Client: The target is small ribosomal subunit protein uS8 from the Parcubacteria group: MDSISNIVTRLKNAAHAKRQSITLPHSKFAEAALKALHRAGYMESVGARGEKPKRTLEATLKYENDSPVFNEVLRISKPSRRLYRSAKEIRRVRAGYGKMFLTTSRGIMTDSEARKAKIGGEPLFQIW

The starting antibody Fv, each chain numbered sequentially, is: VH: EVQLVQSGAEVKKPGASVKVSCKASGFNFLLFAVHWVRQRPGQGLEWIGWIDTDDGQPMFDPKFQGKARITVDASISTAYLELSRLRSDDTAVYYCSRNMGAYWGQGTLVTVSS VL: AVVMTQTPLSLPVTLGQPASISCKSSQSALDEYGYIFLNWFQQRPGQSPKRLIYLASKRDSGVPDRFSGSGSGTDFTLKISRVEAEDLGVYYCWQLFQEPLTFGQGTKLEIK

Structure prediction before any mutation:
């Protein structure tokens, strides 16, 4: 399971089980993704704990009305298929399906952030 | 508790304009898009458009282009629908809704009488 | 624009019996990632719509398991395995895979 699938699966499982938090091994990619999710309001907190090589990431899910603020996480990018989008090709999240997260030259950000910054990127997942 | 609370009923004359508000509470306003939907008397639901509350940019059904204006004021967690050049067939209940219909406002009746 | 056609427009039922509502789209709902953005809503008289089903087949939290959604491509179905009095009202499908977003005409579920 690649790192995108790992994050998506852990988020979905935690939301469906109504868990308060998720834990995963530290990586620069995972940290960037969780920080972007926190900045967008899907996580209450994100932090790293421990020391290398056993360092972990812990993220607390944001809740409203006793449920997580998101219901679904939809993987967009696959290892066998890259979907680059230029700045002009980044359109609004279709029909308000929450936020789409992309990896860009400035890190992981939402579709709204990438559009404002006028930079392109590769879509990773959509969350709602 | 997640709530979408709309402004009260309006009575307007043909040719006037109306501005309906939808105040959000209990969630991060910038996180979720707001949709506007109308329902004319005895009829079904019609999508008007939506707005990305983070960037403030709306999208509309073509039949409402130029008729409807959708805006947000993030400082008070409120979205607005403005309708111009009202006609009697604009009489309807107008709903705001969050995130593909997960939550709905209570509706605002706009009556346009000739 | 994608046209959503619901049948029947009026569905008289006997309490305790099953009900089935069809929604057909003028274009395929399958997106390039294999997801189907079609939702089902219930509207009781004088109330706002309430979402029952999302992504064609997933039940919202708190929705009784007698409600189920199915379908792919252009044909979608909402089923109620055993109709109860609280189920009376109008049901709508709403496609969210192509702007402008469009609803079906509605199906009124009523007692025979």

Consultant: All structures and effects on binding here are model predictions, with nothing measured.

Client: The first trial puts leucine in place of VL Tyr33, which contacts target Ile76 and Leu83, and tryptophan in place of VL Leu55, which contacts target Glu72 and Trp128. Which way does affinity shift?

Consultant: Sharply downward, by prediction, with no reliable pose. Losing a ring or adding bulk could each spoil the fit.

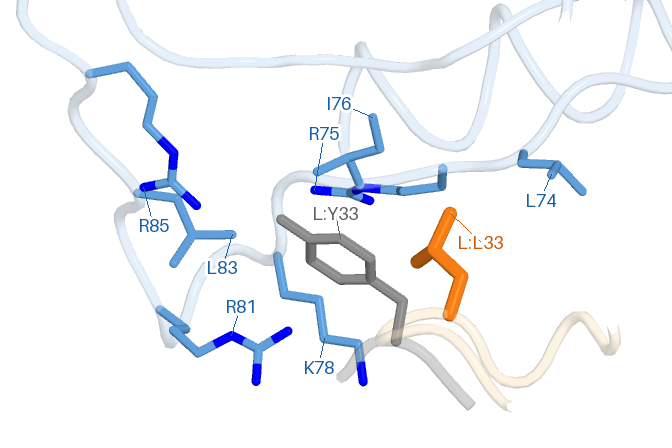
Leucine in place of VL Tyr33, overlaid on the earlier pose near Ile76 and Leu83, with the old side chain gray, the new orange and target residues blue. These views use one predicted model apiece and draw its polar contacts as dashes; the text follows the consensus of the predictions, so the two can differ.

Client: What is the impact of valine in place of VL Tyr33 and arginine in place of VL Tyr35, which rests on target Leu74?

Consultant: Predicted binding strength decreases, and the pose is uncertain. Two rings leave a hydrophobic patch, though their effects can't be separated.

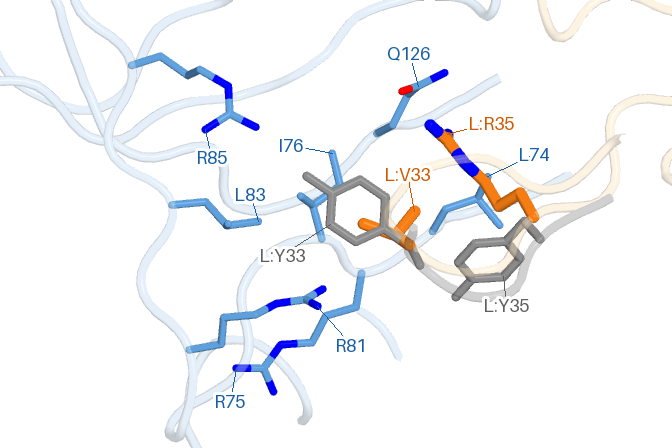
Valine and arginine in place of VL Tyr33 and Tyr35, overlaid on the earlier pose near Leu74 and Ile76.

Client: VL Glu99 only grazes target Ala95. Does tyrosine in its place strengthen, weaken or preserve binding?

Consultant: Weakens it greatly, by this estimate, leaving no dependable pose. So slight a contact doesn't explain that.

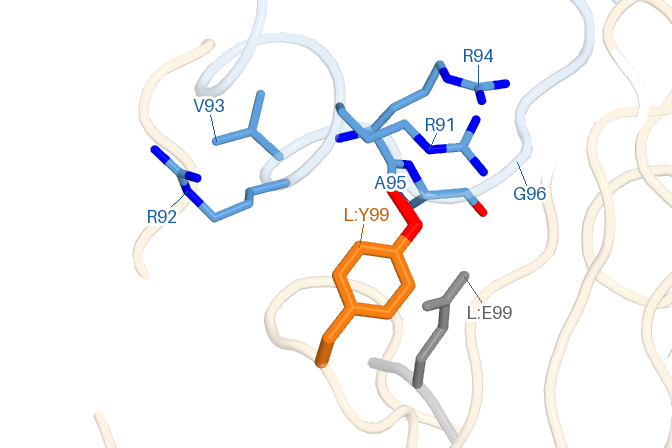
Tyrosine in place of VL Glu99, near Arg94 and Ala95.

Client: VL Phe37 sits against target Leu74, Tyr97 and Trp128. I claim alanine in its place beats the working design. Agree?

Consultant: Disagree; it is predicted to bind worse, with no settled pose. A methyl group probably can't fill the space among those large side chains.

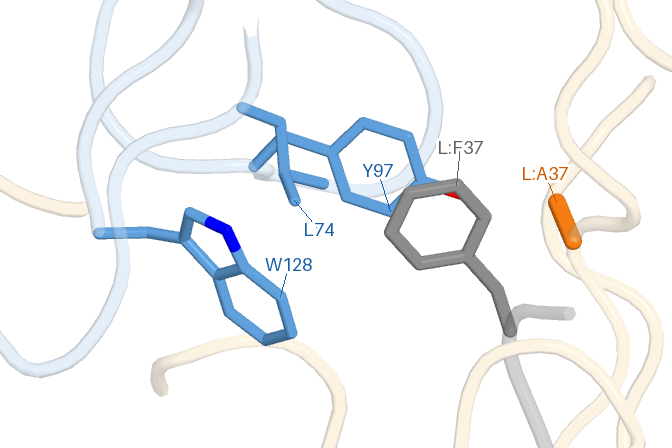
Alanine in place of VL Phe37, with Leu74, Tyr97 and Trp128.

Client: With arginine in place of both VH Ala33, which lies on target Gly96, and VL Tyr35, on target Leu74, how well does it bind?

Consultant: Probably far less well, and no clear pose emerges. Either long, charged side chain may fit badly on this arginine-rich surface.

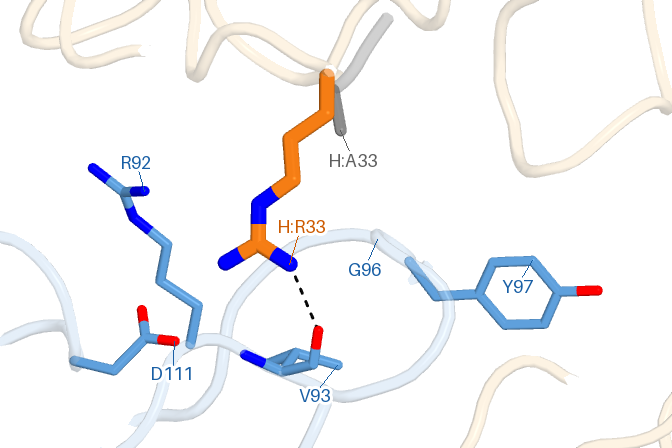
Arginine in place of VH Ala33, near Arg92 and Gly96.

Client: Which way does affinity move with proline in place of VL Leu101, which brushes target Ala95?

Consultant: Downward; affinity likely drops, and the pose is unresolved. Proline may reshape CDR-L3, but the contacts say little.

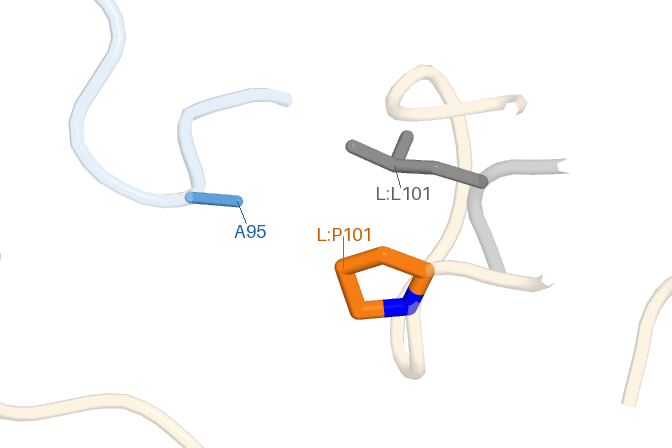
Proline in place of VL Leu101, beside Ala95.

Client: VH Asp55 forms a salt bridge with target Arg115. What follows from tyrosine in its place, plus valine in place of VL Glu99, near target Ala95?

Consultant: Computed binding strength decreases, without a trustworthy pose. Removing two acids may lessen attraction to this basic surface.

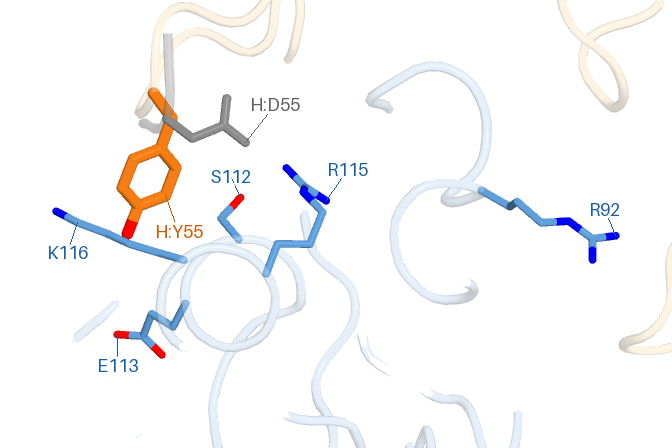
Tyrosine in place of VH Asp55, near Arg92 and Arg115.

Client: Your best estimate for threonine in place of VH Ala33, against target Gly96?

Consultant: It weakens predicted binding severely, and no firm pose remains. Glycine lets the target's backbone come close, so there is probably little room for anything beyond alanine.

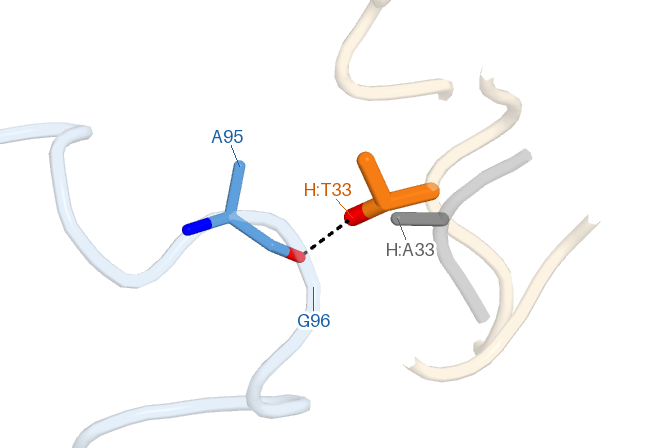
Threonine in place of VH Ala33, facing Ala95 and Gly96.

Client: VH Asp52 hydrogen-bonds to target Ser112 and pairs with target Arg115. Would you agree that threonine in its place binds better?

Consultant: Disagree; it's predicted to be about equal. Threonine trades both links for contact with target Arg92, while VH Asp54 loses target Ser112 and Lys116. Those links seem dispensable. The working design stays.

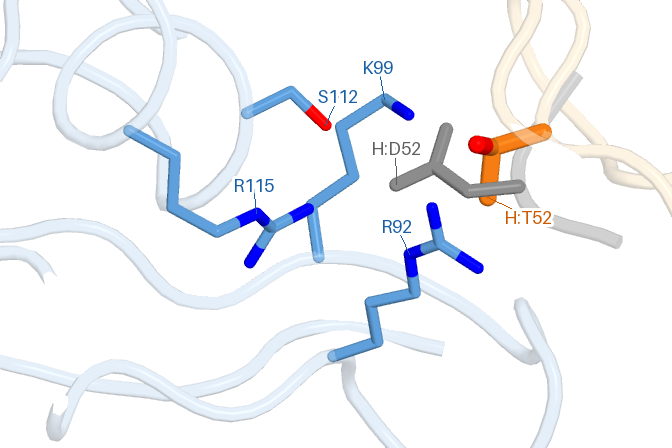
Threonine in place of VH Asp52, with Arg92, Ser112 and Arg115.

Client: VH Trp50 covers target Arg92, Ala95 and Gly96. How is binding after glutamate in its place, plus isoleucine in place of VL Phe37, against target Leu74, Tyr97 and Trp128?

Consultant: Probably much poorer, with no convincing pose. Two broad aromatic surfaces disappear and a charge may be buried; either substitution could be responsible.

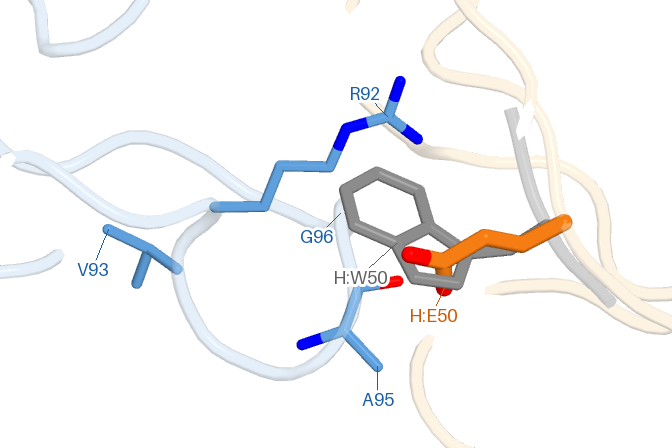
Glutamate in place of VH Trp50, near Arg92, Ala95 and Gly96.

Client: Predict the shift with aspartate in place of VL Glu99, at the edge of target Ala95.

Consultant: Steeply downward; affinity likely falls and the pose is undetermined. Charge is kept, so glutamate's length or its effect on the loop may matter. The contacts don't say.

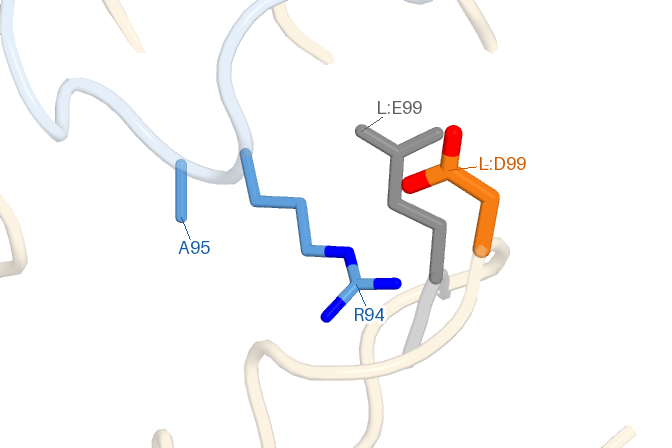
Aspartate in place of VL Glu99, near Arg94 and Ala95.

Client: What is the impact of methionine in place of VH Asp55, the partner of target Arg115?

Consultant: Modelled binding strength decreases, with the pose in doubt. Like tyrosine earlier, methionine can't form a salt bridge, which suggests this charge is useful.

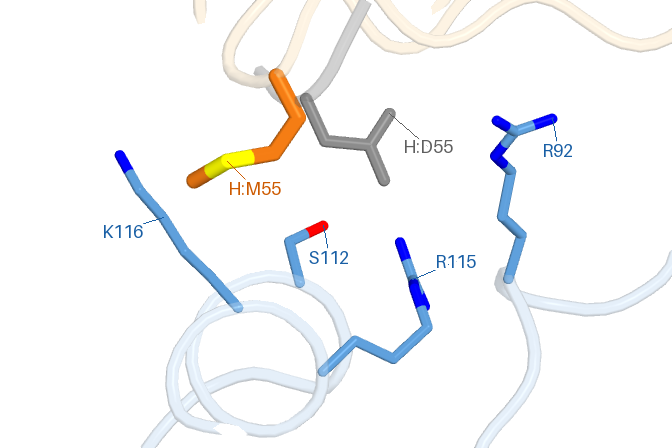
Methionine in place of VH Asp55, near Arg92 and Arg115.

Client: VH Met100 lies against target Tyr97 and Trp128. Does valine in its place strengthen, weaken or preserve binding?

Consultant: Strengthens, by this estimate, so this becomes the working design. Valine touches only target Tyr97, VL Leu55 gains target Leu74, and VH Asp54 loses a backbone hydrogen bond with target Lys116. A compact side chain may let the surfaces settle closer.

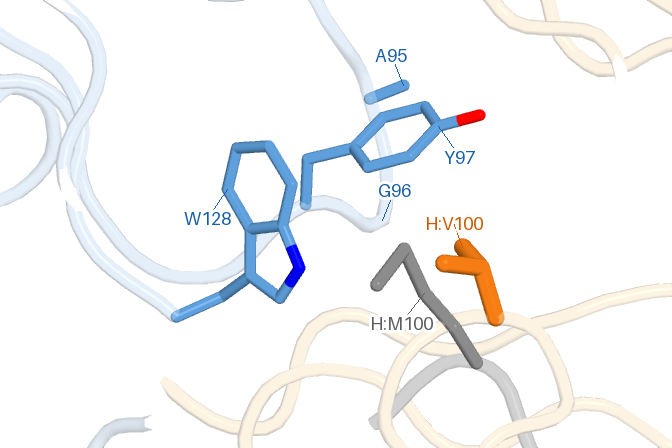
Valine in place of VH Met100, near Tyr97 and Trp128.

Client: Take tyrosine in place of VH Phe29, which has no steady target contact, and tryptophan in place of VL Tyr35, which touches target Leu74 and hydrogen-bonds to target Arg75's backbone. A better binder?

Consultant: No, a worse one by prediction. Tryptophan keeps Leu74 but loses the hydrogen bond, and VH Tyr29 finds no partner. Despite gains elsewhere, VL Phe37 loses target Arg94 and Trp128, and VL Leu55 loses Leu74. Either substitution might disturb that packing.

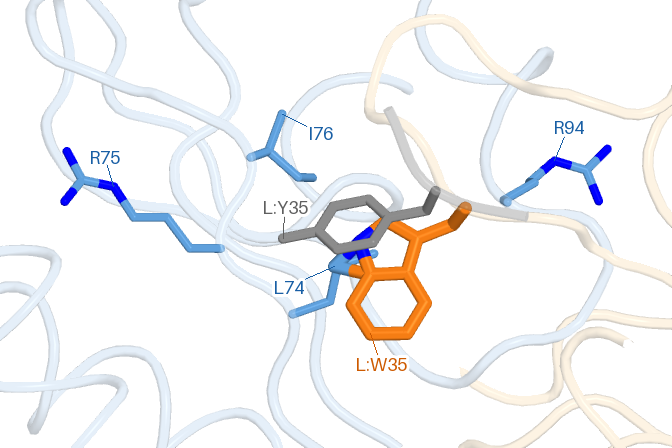
Tryptophan in place of VL Tyr35, near Leu74 and Arg75.

Client: VL Tyr33 now touches target Ile76, Leu83 and Arg94 and hydrogen-bonds to target Arg85; VL Leu96 touches target Tyr97. How is binding with asparagine and methionine, respectively, in their places?

Consultant: Probably about as good as before, and neither is kept. Asparagine retains only Ile76, methionine keeps Tyr97, and VH Phe27 loses a backbone hydrogen bond with target Glu64. The VL Tyr33 ring seems replaceable, at least in this pairing.

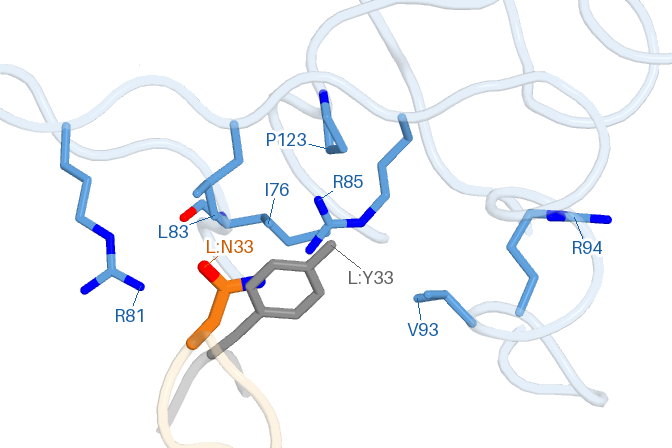
Asparagine in place of VL Tyr33, near Ile76, Leu83 and Arg85.

Client: Which way does affinity go with just tyrosine in place of VH Phe29, which makes no lasting target contact?

Consultant: Downward; affinity likely drops. Tyrosine makes none either. VL Tyr35 and Tyr54 gain contacts, but VL Phe37 again loses target Trp128, suggesting an indirect effect. The earlier paired decline therefore needn't come from tryptophan.

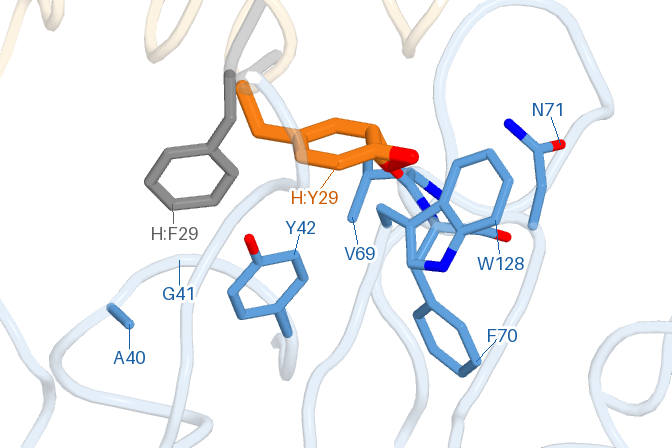
Tyrosine in place of VH Phe29, with Tyr42, Val69 and Trp128.

Client: What is the impact of threonine in place of VH Leu30 and phenylalanine in place of VH Gln57? Neither steadily touches the target in the working design.

Consultant: Predicted binding strength increases, and both are carried forward. Threonine grazes target Lys99 and phenylalanine lies against target Arg92, while VL Phe37 loses target Arg94. Aromatic rings pair well with arginine, but neither substitution is isolated.

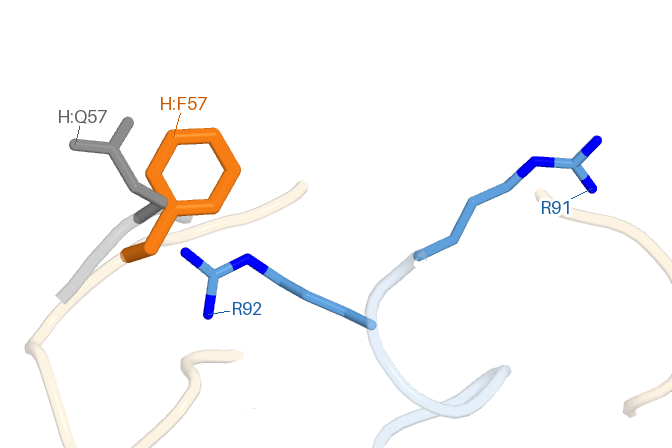
Phenylalanine in place of VH Gln57, near Arg91 and Arg92.

Client: Which design is best overall?

Consultant: This one, with VH Thr30, Phe57 and Val100. It is predicted to bind far better than the start, with moderate confidence in its interface: VH: EVQLVQSGAEVKKPGASVKVSCKASGFNFTLFAVHWVRQRPGQGLEWIGWIDTDDGFPMFDPKFQGKARITVDASISTAYLELSRLRSDDTAVYYCSRNVGAYWGQGTLVTVSS VL: AVVMTQTPLSLPVTLGQPASISCKSSQSALDEYGYIFLNWFQQRPGQSPKRLIYLASKRDSGVPDRFSGSGSGTDFTLKISRVEAEDLGVYYCWQLFQEPLTFGQGTKLEIK

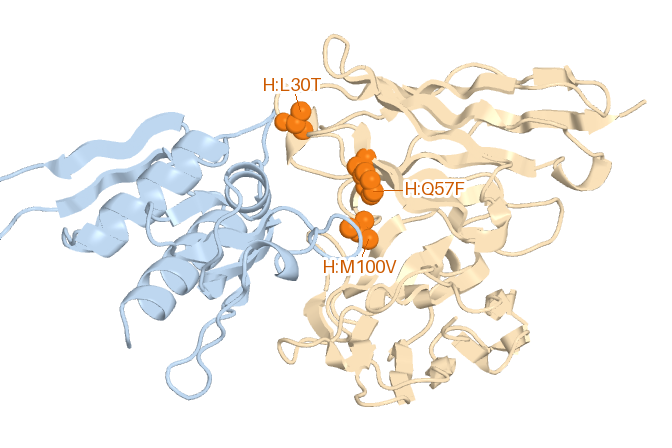
The final complex, target pale blue and binder pale orange, with substituted side chains as orange spheres.

Client: So what does this target want?

Consultant: The predictions favor hydrophobic packing at its Leu74, Tyr97 and Trp128, with an aromatic ring at VL Phe37 and compact VH Val100, flanked by VL Tyr35 and Leu55. The target's Ala95 and Gly96 suit small VH Ala33 beside broad VH Trp50. Its Arg92 takes the ring of VH Phe57 and, in the final model, salt bridges from VH Asp52 and Asp55, of which Asp55 seems the more important.

They disfavor enlarging VH Ala33, cutting VL Phe37 down, neutralizing VH Asp55 or putting proline in place of VL Leu101. They also favor keeping VL Glu99 and VH Phe29, even though those residues hardly meet the target.